# Side-chain changes in a minibinder against a Caudoviricetes tail assembly chaperone

Our target was a tail assembly chaperone from Caudoviricetes: MSNNQLTDTTQPEEAIMTDTTFDFKKFIDDAIAASPVEAKLTRKVYRALRAAGNPVVKVYDGGEYVPVKNEREMLEQVFNLDMSWLFTENDDWVMLVRGNEWDLISDYTVAAEPDLQSVFDYIDKYGQ

We started from this minibinder: SEAEEVDELIEAAREAVDEAERITEANIEPGDLFGEMLLGFLERFREMLEKIRAKFREGEISLEQVIRKVLKKLGLLDYVLGKWLEQVEERRRQ

Structure prediction before any mutation:
Amino acid sequence: MSNNQLTDTTQPEEAIMTDTTFDFKKFIDDAIAASPVEAKLTRKVYRALRAAGNPVVKVYDGGEYVPVKNEREMLEQVFNLDMSWLFTENDDWVMLVRGNEWDLISDYTVAAEPDLQSVFDYIDKYGQ
Amino acid sequence: SEAEEVDELIEAAREAVDEAERITEANIEPGDLFGEMLLGFLERFREMLEKIRAKFREGEISLEQVIRKVLKKLGLLDYVLGKWLEQVEERRRQ
Repeated sequence: MSNNQLTDTTQPEEAIMTDTTFDFKKFIDDAIAASPVEAKLTRKVYRALRAAGNPVVKVYDGGEYVPVKNEREMLEQVFNLDMSWLFTENDDWVMLVRGNEWDLISDYTVAAEPDLQSVFDYIDKYGQ
Repeated sequence: SEAEEVDELIEAAREAVDEAERITEANIEPGDLFGEMLLGFLERFREMLEKIRAKFREGEISLEQVIRKVLKKLGLLDYVLGKWLEQVEERRRQ
């Protein structure tokens, strides 16, 4: 048995990529698991807007937009932020402020309100 | 009375919203989407305060619940306004 790559080229590059790299997916999964009410409400908002034919297409953090192609990408943005706006194809938006549990949905464009009714009904039924 | 305490708290919160509006209007520039959304947020906050007062008068929530809801929304306002002002300051340093 010879000592070959432990002191040389293959370990440093792999170690840099894997050993010291922040695990973003785990970070997001942990944040979602820690906030189950907010995660559920966020998913319900996303799905309600999609079902209404006005899907979320980007997330705004107050300075920049990040395009999102699916629910997972949207969750990755929202749960990496304290405050975000979900923007739709028609330029409607829903503002989410994490840390508020059942009061997560803090504001929204008037045109989006009817599309969110199922989410508000859920909050009214199970929220306190 | 509890009703007087609710009215006083709501009025104090409305004054905080009015001050936030003055700060926002004094600093907002054309094309500042966040600032424009903040102005709308302030108006909806006023509407929410009146709904809280109405729920209290209808017996749906207690004085303690009013205090918690109002203070939570004021904290949210302070946070959102603060984040926006940070962006305003950053732009002006450029």

Every structure and binding outcome here was computed, and none was checked by experiment.

## 1. A20M/F41A

Computationally, the binder carrying A20M/F41A bound less well than the starting design, which remained the current lead. The binder's A20, on helix 1, had made no lasting target contact, while F41, on helix 2, had rested against the target's D107. Losing that ring seemed the likelier cause, although the variant could not be placed reliably.

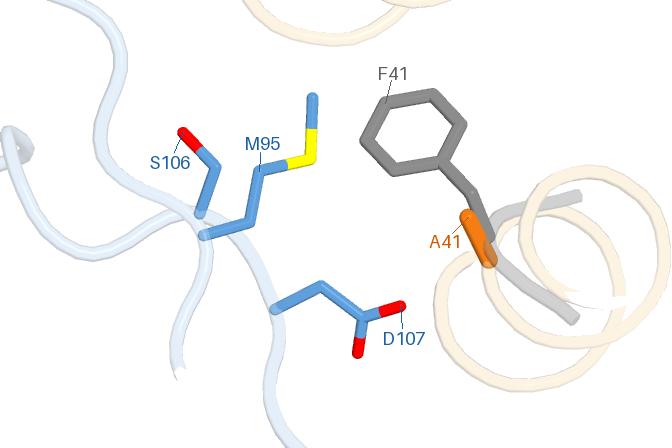
F41A beside the target's M95, S106 and D107, with the old side chain gray, the new one orange and target residues blue. In every panel, a dashed line is a polar contact in that particular model; the discussion ignores those that don't recur across predictions.

## 2. M37R/Q87R

Next came M37R/Q87R, and predicted binding fell sharply, leaving no dependable pose. The binder's M37 had lain against the target's Y60, W85 and W93, and its Q87, on helix 3, had hydrogen-bonded to the backbone of target G62. Burying a charge among aromatic rings was probably costly, though neither change was tested alone.

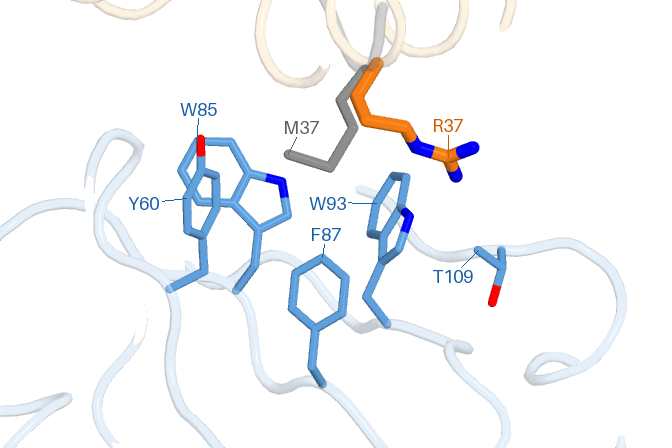
M37R, superimposed on the earlier pose, near the target's Y60, W85 and W93.

## 3. F34D/Q87H

For F34D/Q87H, the computed verdict was strongly destabilizing for binding. The binder's F34, on helix 2, had covered the target's G62, M83 and W85, a largely nonpolar patch unlikely to welcome aspartate. Replacing Q87 also put its hydrogen bond at risk, but no trustworthy complex emerged to inspect.

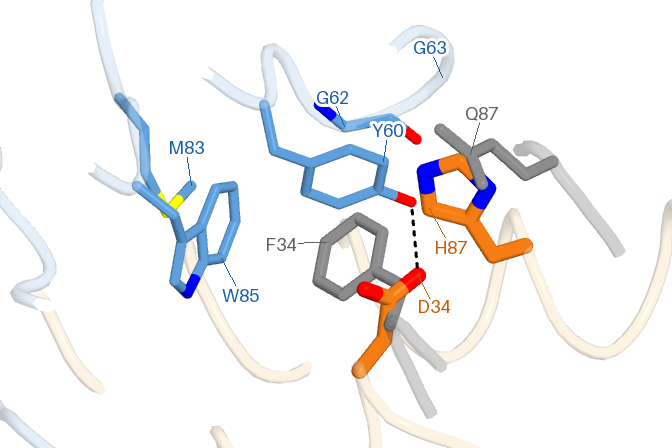
F34D/Q87H with the target's Y60, G62, M83 and W85.

## 4. F34L

With F34L alone, the binder was predicted to bind far less well than the current lead, and its placement became uncertain. Leucine kept the position hydrophobic, so the target's G62, M83 and W85 apparently needed something more, perhaps the reach of phenylalanine.

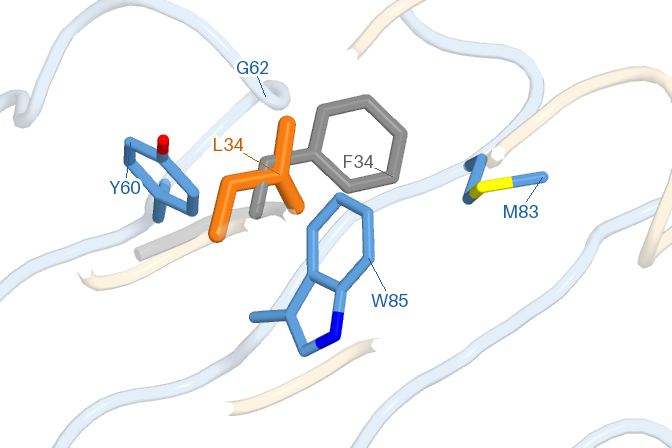
F34L beside the target's Y60, G62, M83 and W85.

## 5. M37L

Here we looked at M37L, which greatly enhanced predicted binding and gave us a new lead. Leucine met the same target rings as methionine: Y60, W85 and W93. Around it, the binder's F34 backbone gained a hydrogen bond to target Y60, its R44 gained one to the backbone of target Y108, and its F41 shifted from target D107 to M95. The less flexible leucine may have seated the whole helix better.

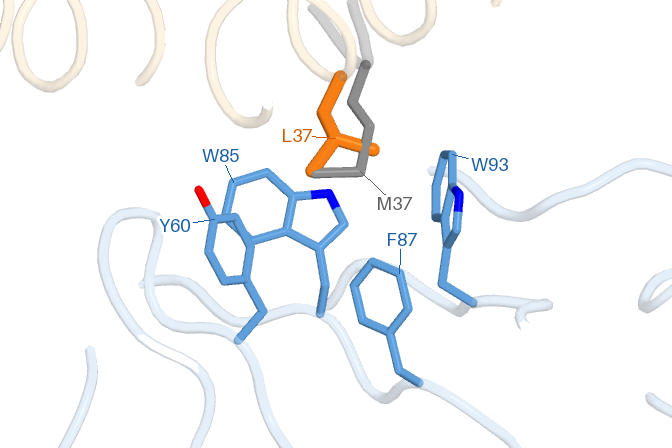
M37L among the target's Y60, W85, F87 and W93.

## 6. R44T/Q87G

The verdict on R44T/Q87G was a large loss of predicted binding. The binder's R44, on helix 2, had formed a salt bridge with target D107 and hydrogen bonds with target Y108. Threonine, short and neutral, still hydrogen-bonded to D107 but did not reach Y108, while glycine gave up the bond to target G62. Either loss could have mattered.

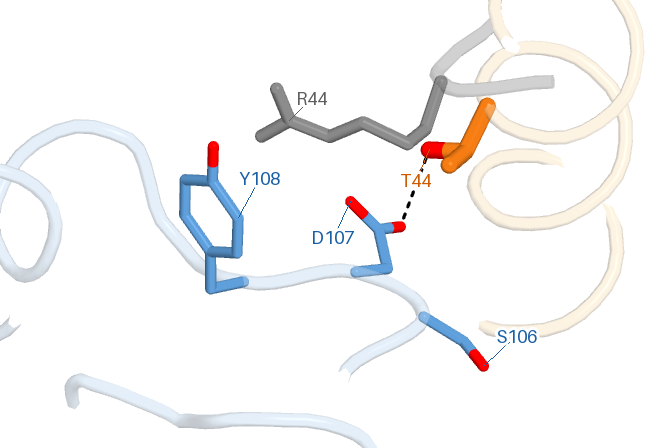
R44T near the target's S106, D107 and Y108.

## 7. L37K/K83M

In the calculations, L37K/K83M compared very unfavorably with the current lead and yielded no reliable pose. The binder's K83, on helix 3, had leaned on the target's M83, a contact methionine could plausibly keep. Suspicion therefore fell on binder position 37, where a charge again replaced a nonpolar side chain among the target's rings.

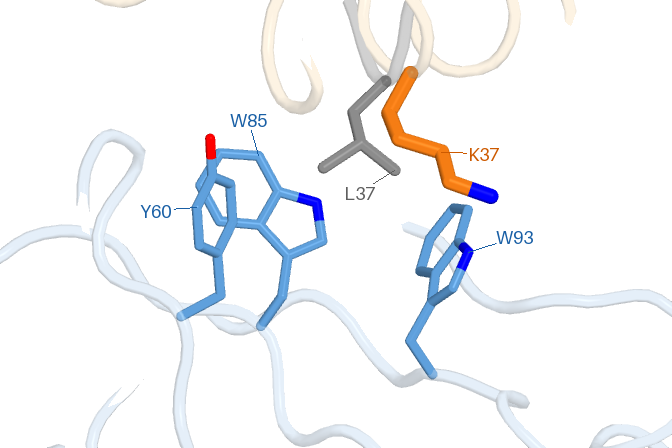
L37K, overlaid on the earlier pose, with the target's Y60, W85 and W93.

## 8. F34Y/R44F

We turned to F34Y/R44F, under which modelled binding dropped steeply and the binder's position was unresolved. Tyrosine added a hydroxyl where F34 had met the target's M83 and W85, and phenylalanine could not reproduce R44's salt bridge to target D107. We could not separate the two effects.

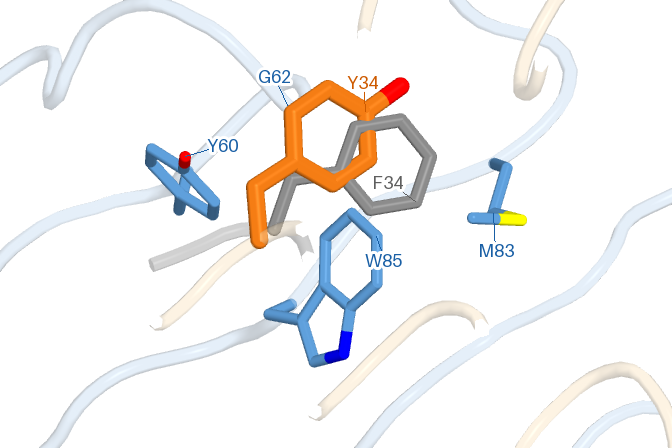
F34Y next to the target's Y60, G62, M83 and W85.

## 9. L33M/K83V

L33M/K83V came out roughly neutral for predicted binding and was not kept. The binder's L33, on helix 2, had touched target Y60 and Y65, whereas methionine touched Y60 and F87. Valine preserved the contact with target M83, although the binder's Y79 lost a hydrogen bond to target D82. Both positions seemed tolerant, unless opposing effects cancelled.

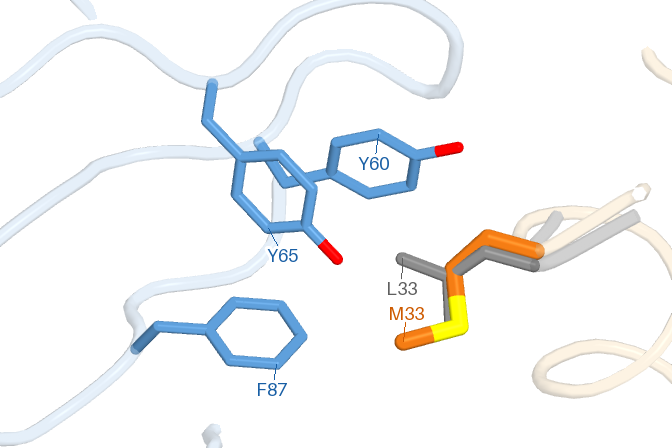
L33M with the target's Y60, Y65 and F87.

## 10. L76S/V80Y

Computationally, the L76S/V80Y binder fared far worse than the current lead, with no convincing docked arrangement. On its helix 3, L76 had contacted target V97, and V80 had fitted against target M83 and M95. Serine may have offered too little nonpolar surface, or tyrosine may have crowded the methionines.

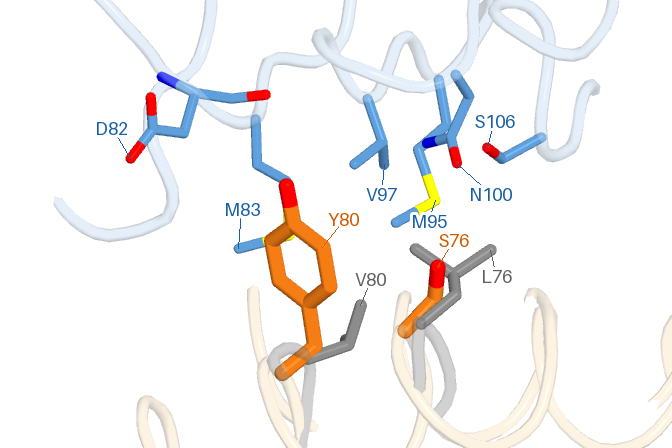
L76S/V80Y, placed on the earlier pose, near the target's M83, M95 and V97.

## 11. L33S/L76V

Then came L33S/L76V, which improved predicted binding, so both changes joined M37L in the current lead. Serine only grazed the target's Y60 and Y65, suggesting that leucine's packing there was dispensable, and valine kept the contact with target V97. Elsewhere, the binder's R68 gained a salt bridge to target D103, its F41 regained target D107, and its R44 traded target Y108 for W93. The benefit may have come from this resettling, with neither change isolated.

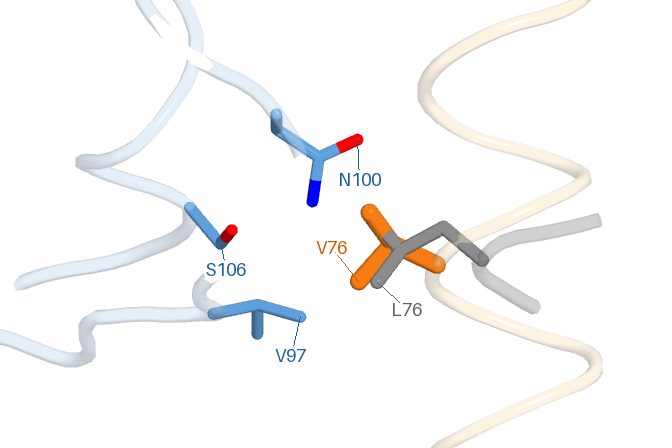
L76V beside the target's V97, N100 and S106.

## 12. F41L/R44K

For F41L/R44K, the prediction was a heavily destabilized interface. Leucine kept the contact with target M95 but exchanged D107 for S106. Lysine hydrogen-bonded to target Y108, yet lacked arginine's salt bridge to D107 and its contact with W93. Conserving hydrophobicity and charge was apparently not enough for this pair.

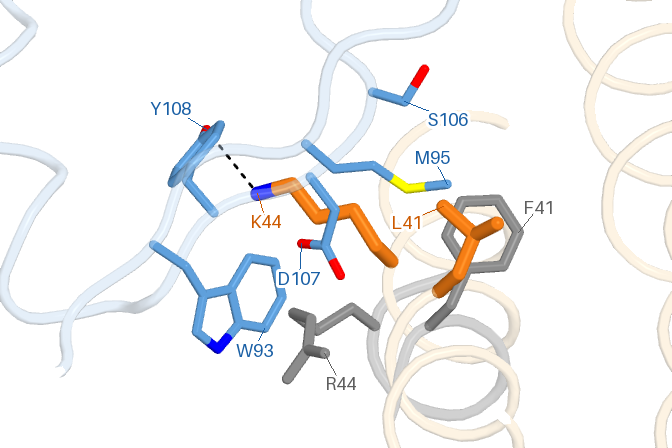
F41L/R44K among the target's W93, M95, S106, D107 and Y108.

## 13. V76I/Y79F

The binder carrying V76I/Y79F was predicted to bind better than the current lead, and replaced it. Isoleucine touched target N100 instead of V97. Phenylalanine gave up tyrosine's hydrogen bond to target D82, but stayed against D82 and M83 and picked up V97. The binder's K72 also gained a hydrogen bond to target N100 and contact with D103, and its K83 a salt bridge to target D82. Together, the changes seemed to fit helix 3 more closely.

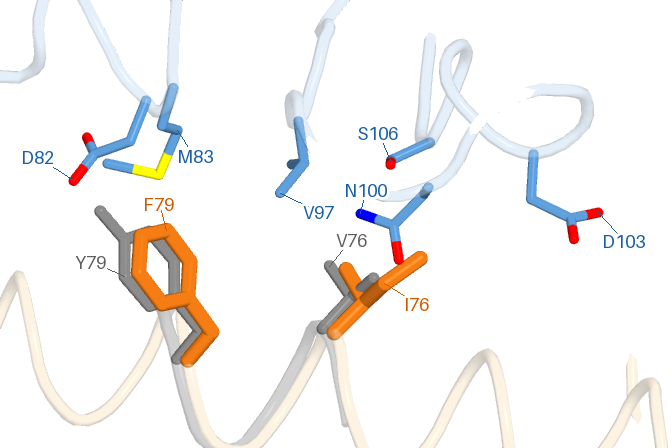
V76I/Y79F with the target's D82, M83, V97 and N100.

## 14. K73Y/I76L

Here we examined K73Y/I76L, and expected binding was greatly diminished. The binder's K73 had hydrogen-bonded to the backbone of target S106, whereas tyrosine found no consistent partner. Leucine moved position 76 from target N100 back to V97. Among other shifts, the salt bridge between binder R68 and target D103 disappeared.

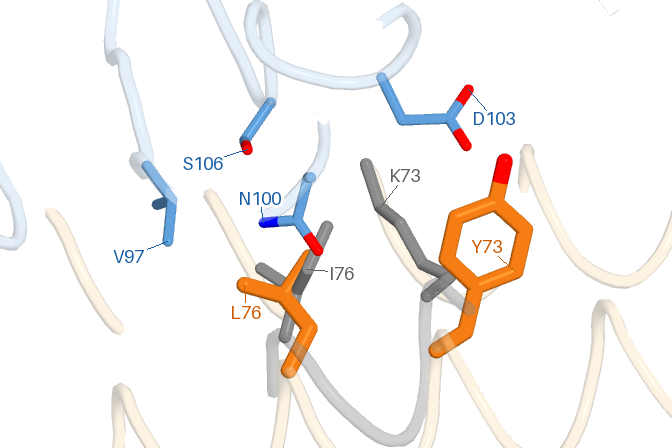
K73Y/I76L near the target's V97, N100, D103 and S106.

## 15. I76L

On its own, I76L was computed to be destabilizing for binding. Leucine again favored target V97 over N100. The binder's K72 lost its hydrogen bond to target N100 and took over from R68 in the salt bridge to target D103. Position 76 may prefer branching near the backbone, as in valine and isoleucine. Because the previous variant fell further, K73Y probably carried its own cost.

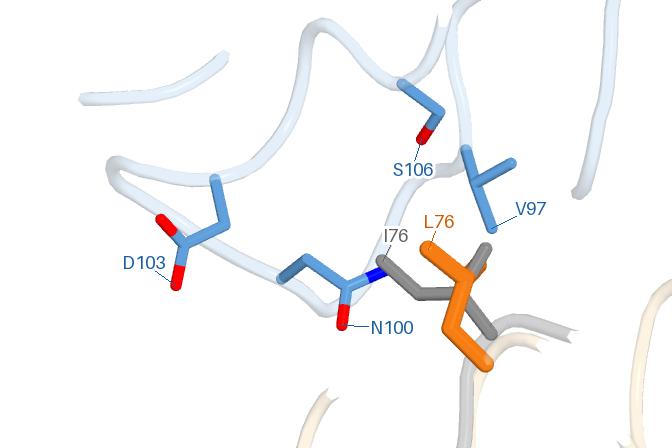
I76L beside the target's V97, N100, D103 and S106.

## 16. L37K/R44E

As modelled, L37K/R44E bound much more poorly than the current lead and could not be positioned with confidence. Lysine brought charge to where L37 had met the target's aromatic cluster, and glutamate put an acid where R44 had paired with target D107. Both were plausible liabilities.

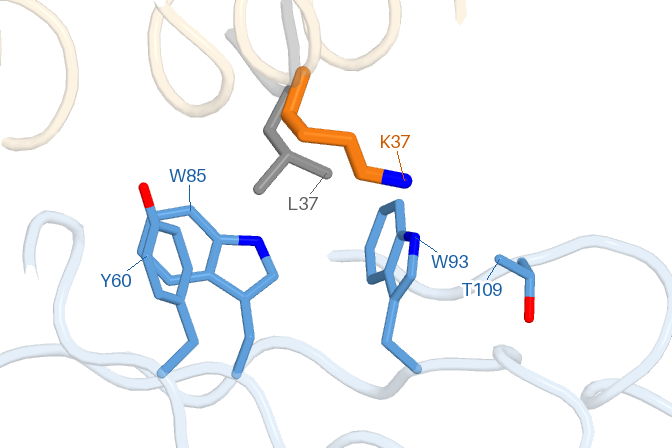
L37K, mapped onto the earlier pose, among the target's Y60, W85 and W93.

## 17. F34M/F41Q

We moved to F34M/F41Q, which reduced predicted binding. Methionine retained F34's contacts with target G62, M83 and W85, along with the backbone hydrogen bond to Y60, consistent with reach mattering there. Glutamine hydrogen-bonded to target S106 but left M95, and the binder's R44 lost target W93. Thinner nonpolar packing may explain the decline, though methionine could have contributed.

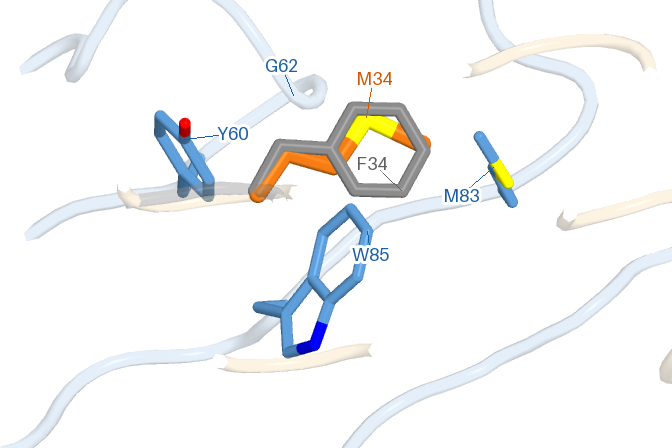
F34M with the target's Y60, G62, M83 and W85.

## 18. L37V

For L37V, the verdict was a severe loss of predicted binding. Valine, one carbon shorter, still touched the target's W85 and W93 but no longer Y60. The binder also lost F34's backbone hydrogen bond to target Y60 and R68's salt bridge to target D103. Position 37 seemingly had to span the whole cluster.

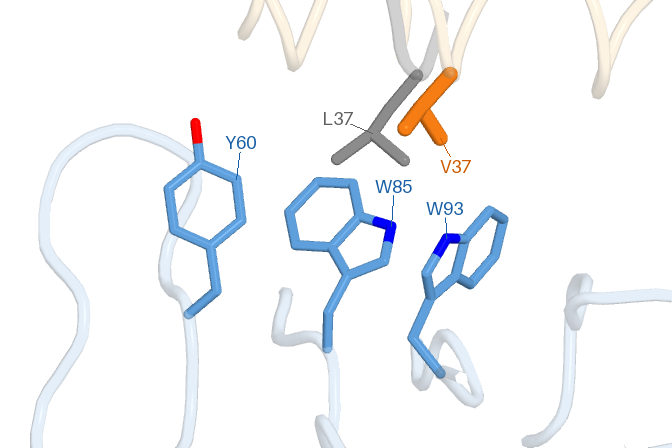
L37V beside the target's Y60, W85 and W93.

## What the predictions favored

The best design came from variant 13, carried L33S/M37L/L76I/Y79F, and was predicted to bind far better than the start, with a confidently modelled interface: SEAEEVDELIEAAREAVDEAERITEANIEPGDSFGELLLGFLERFREMLEKIRAKFREGEISLEQVIRKVLKKLGILDFVLGKWLEQVEERRRQ

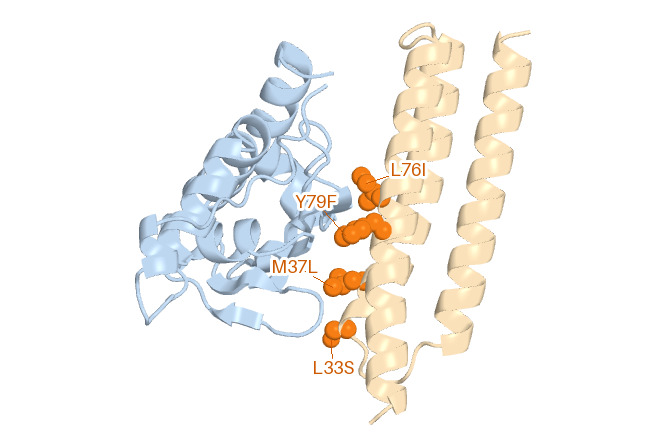
The final complex, with the target pale blue, the binder pale orange and side chains differing from the start as orange spheres.

So what did this target want? On the binder's helix 2, the predictions favored phenylalanine at 34 against target M83 and W85, and, most clearly, leucine at 37 across target Y60, W85 and W93. Paired changes also supported phenylalanine at 41 over target M95 and arginine at 44 opposite target D107. Position 33 could be small and polar.

On helix 3, they favored isoleucine over leucine at 76, alongside nonpolar F79 and V80 facing the target's M83, M95 and V97. Around these, the binder's R68 and K83 paired with target D103 and D82, while its K72, K73 and Q87 supplied hydrogen bonds.

The choices to avoid, by these predictions, were leucine at 34 and valine at 37. With less certainty, because the changes came in pairs, so were charges at either position, a small polar residue at 76, bulk at 80, and replacement of F41, R44 or K73.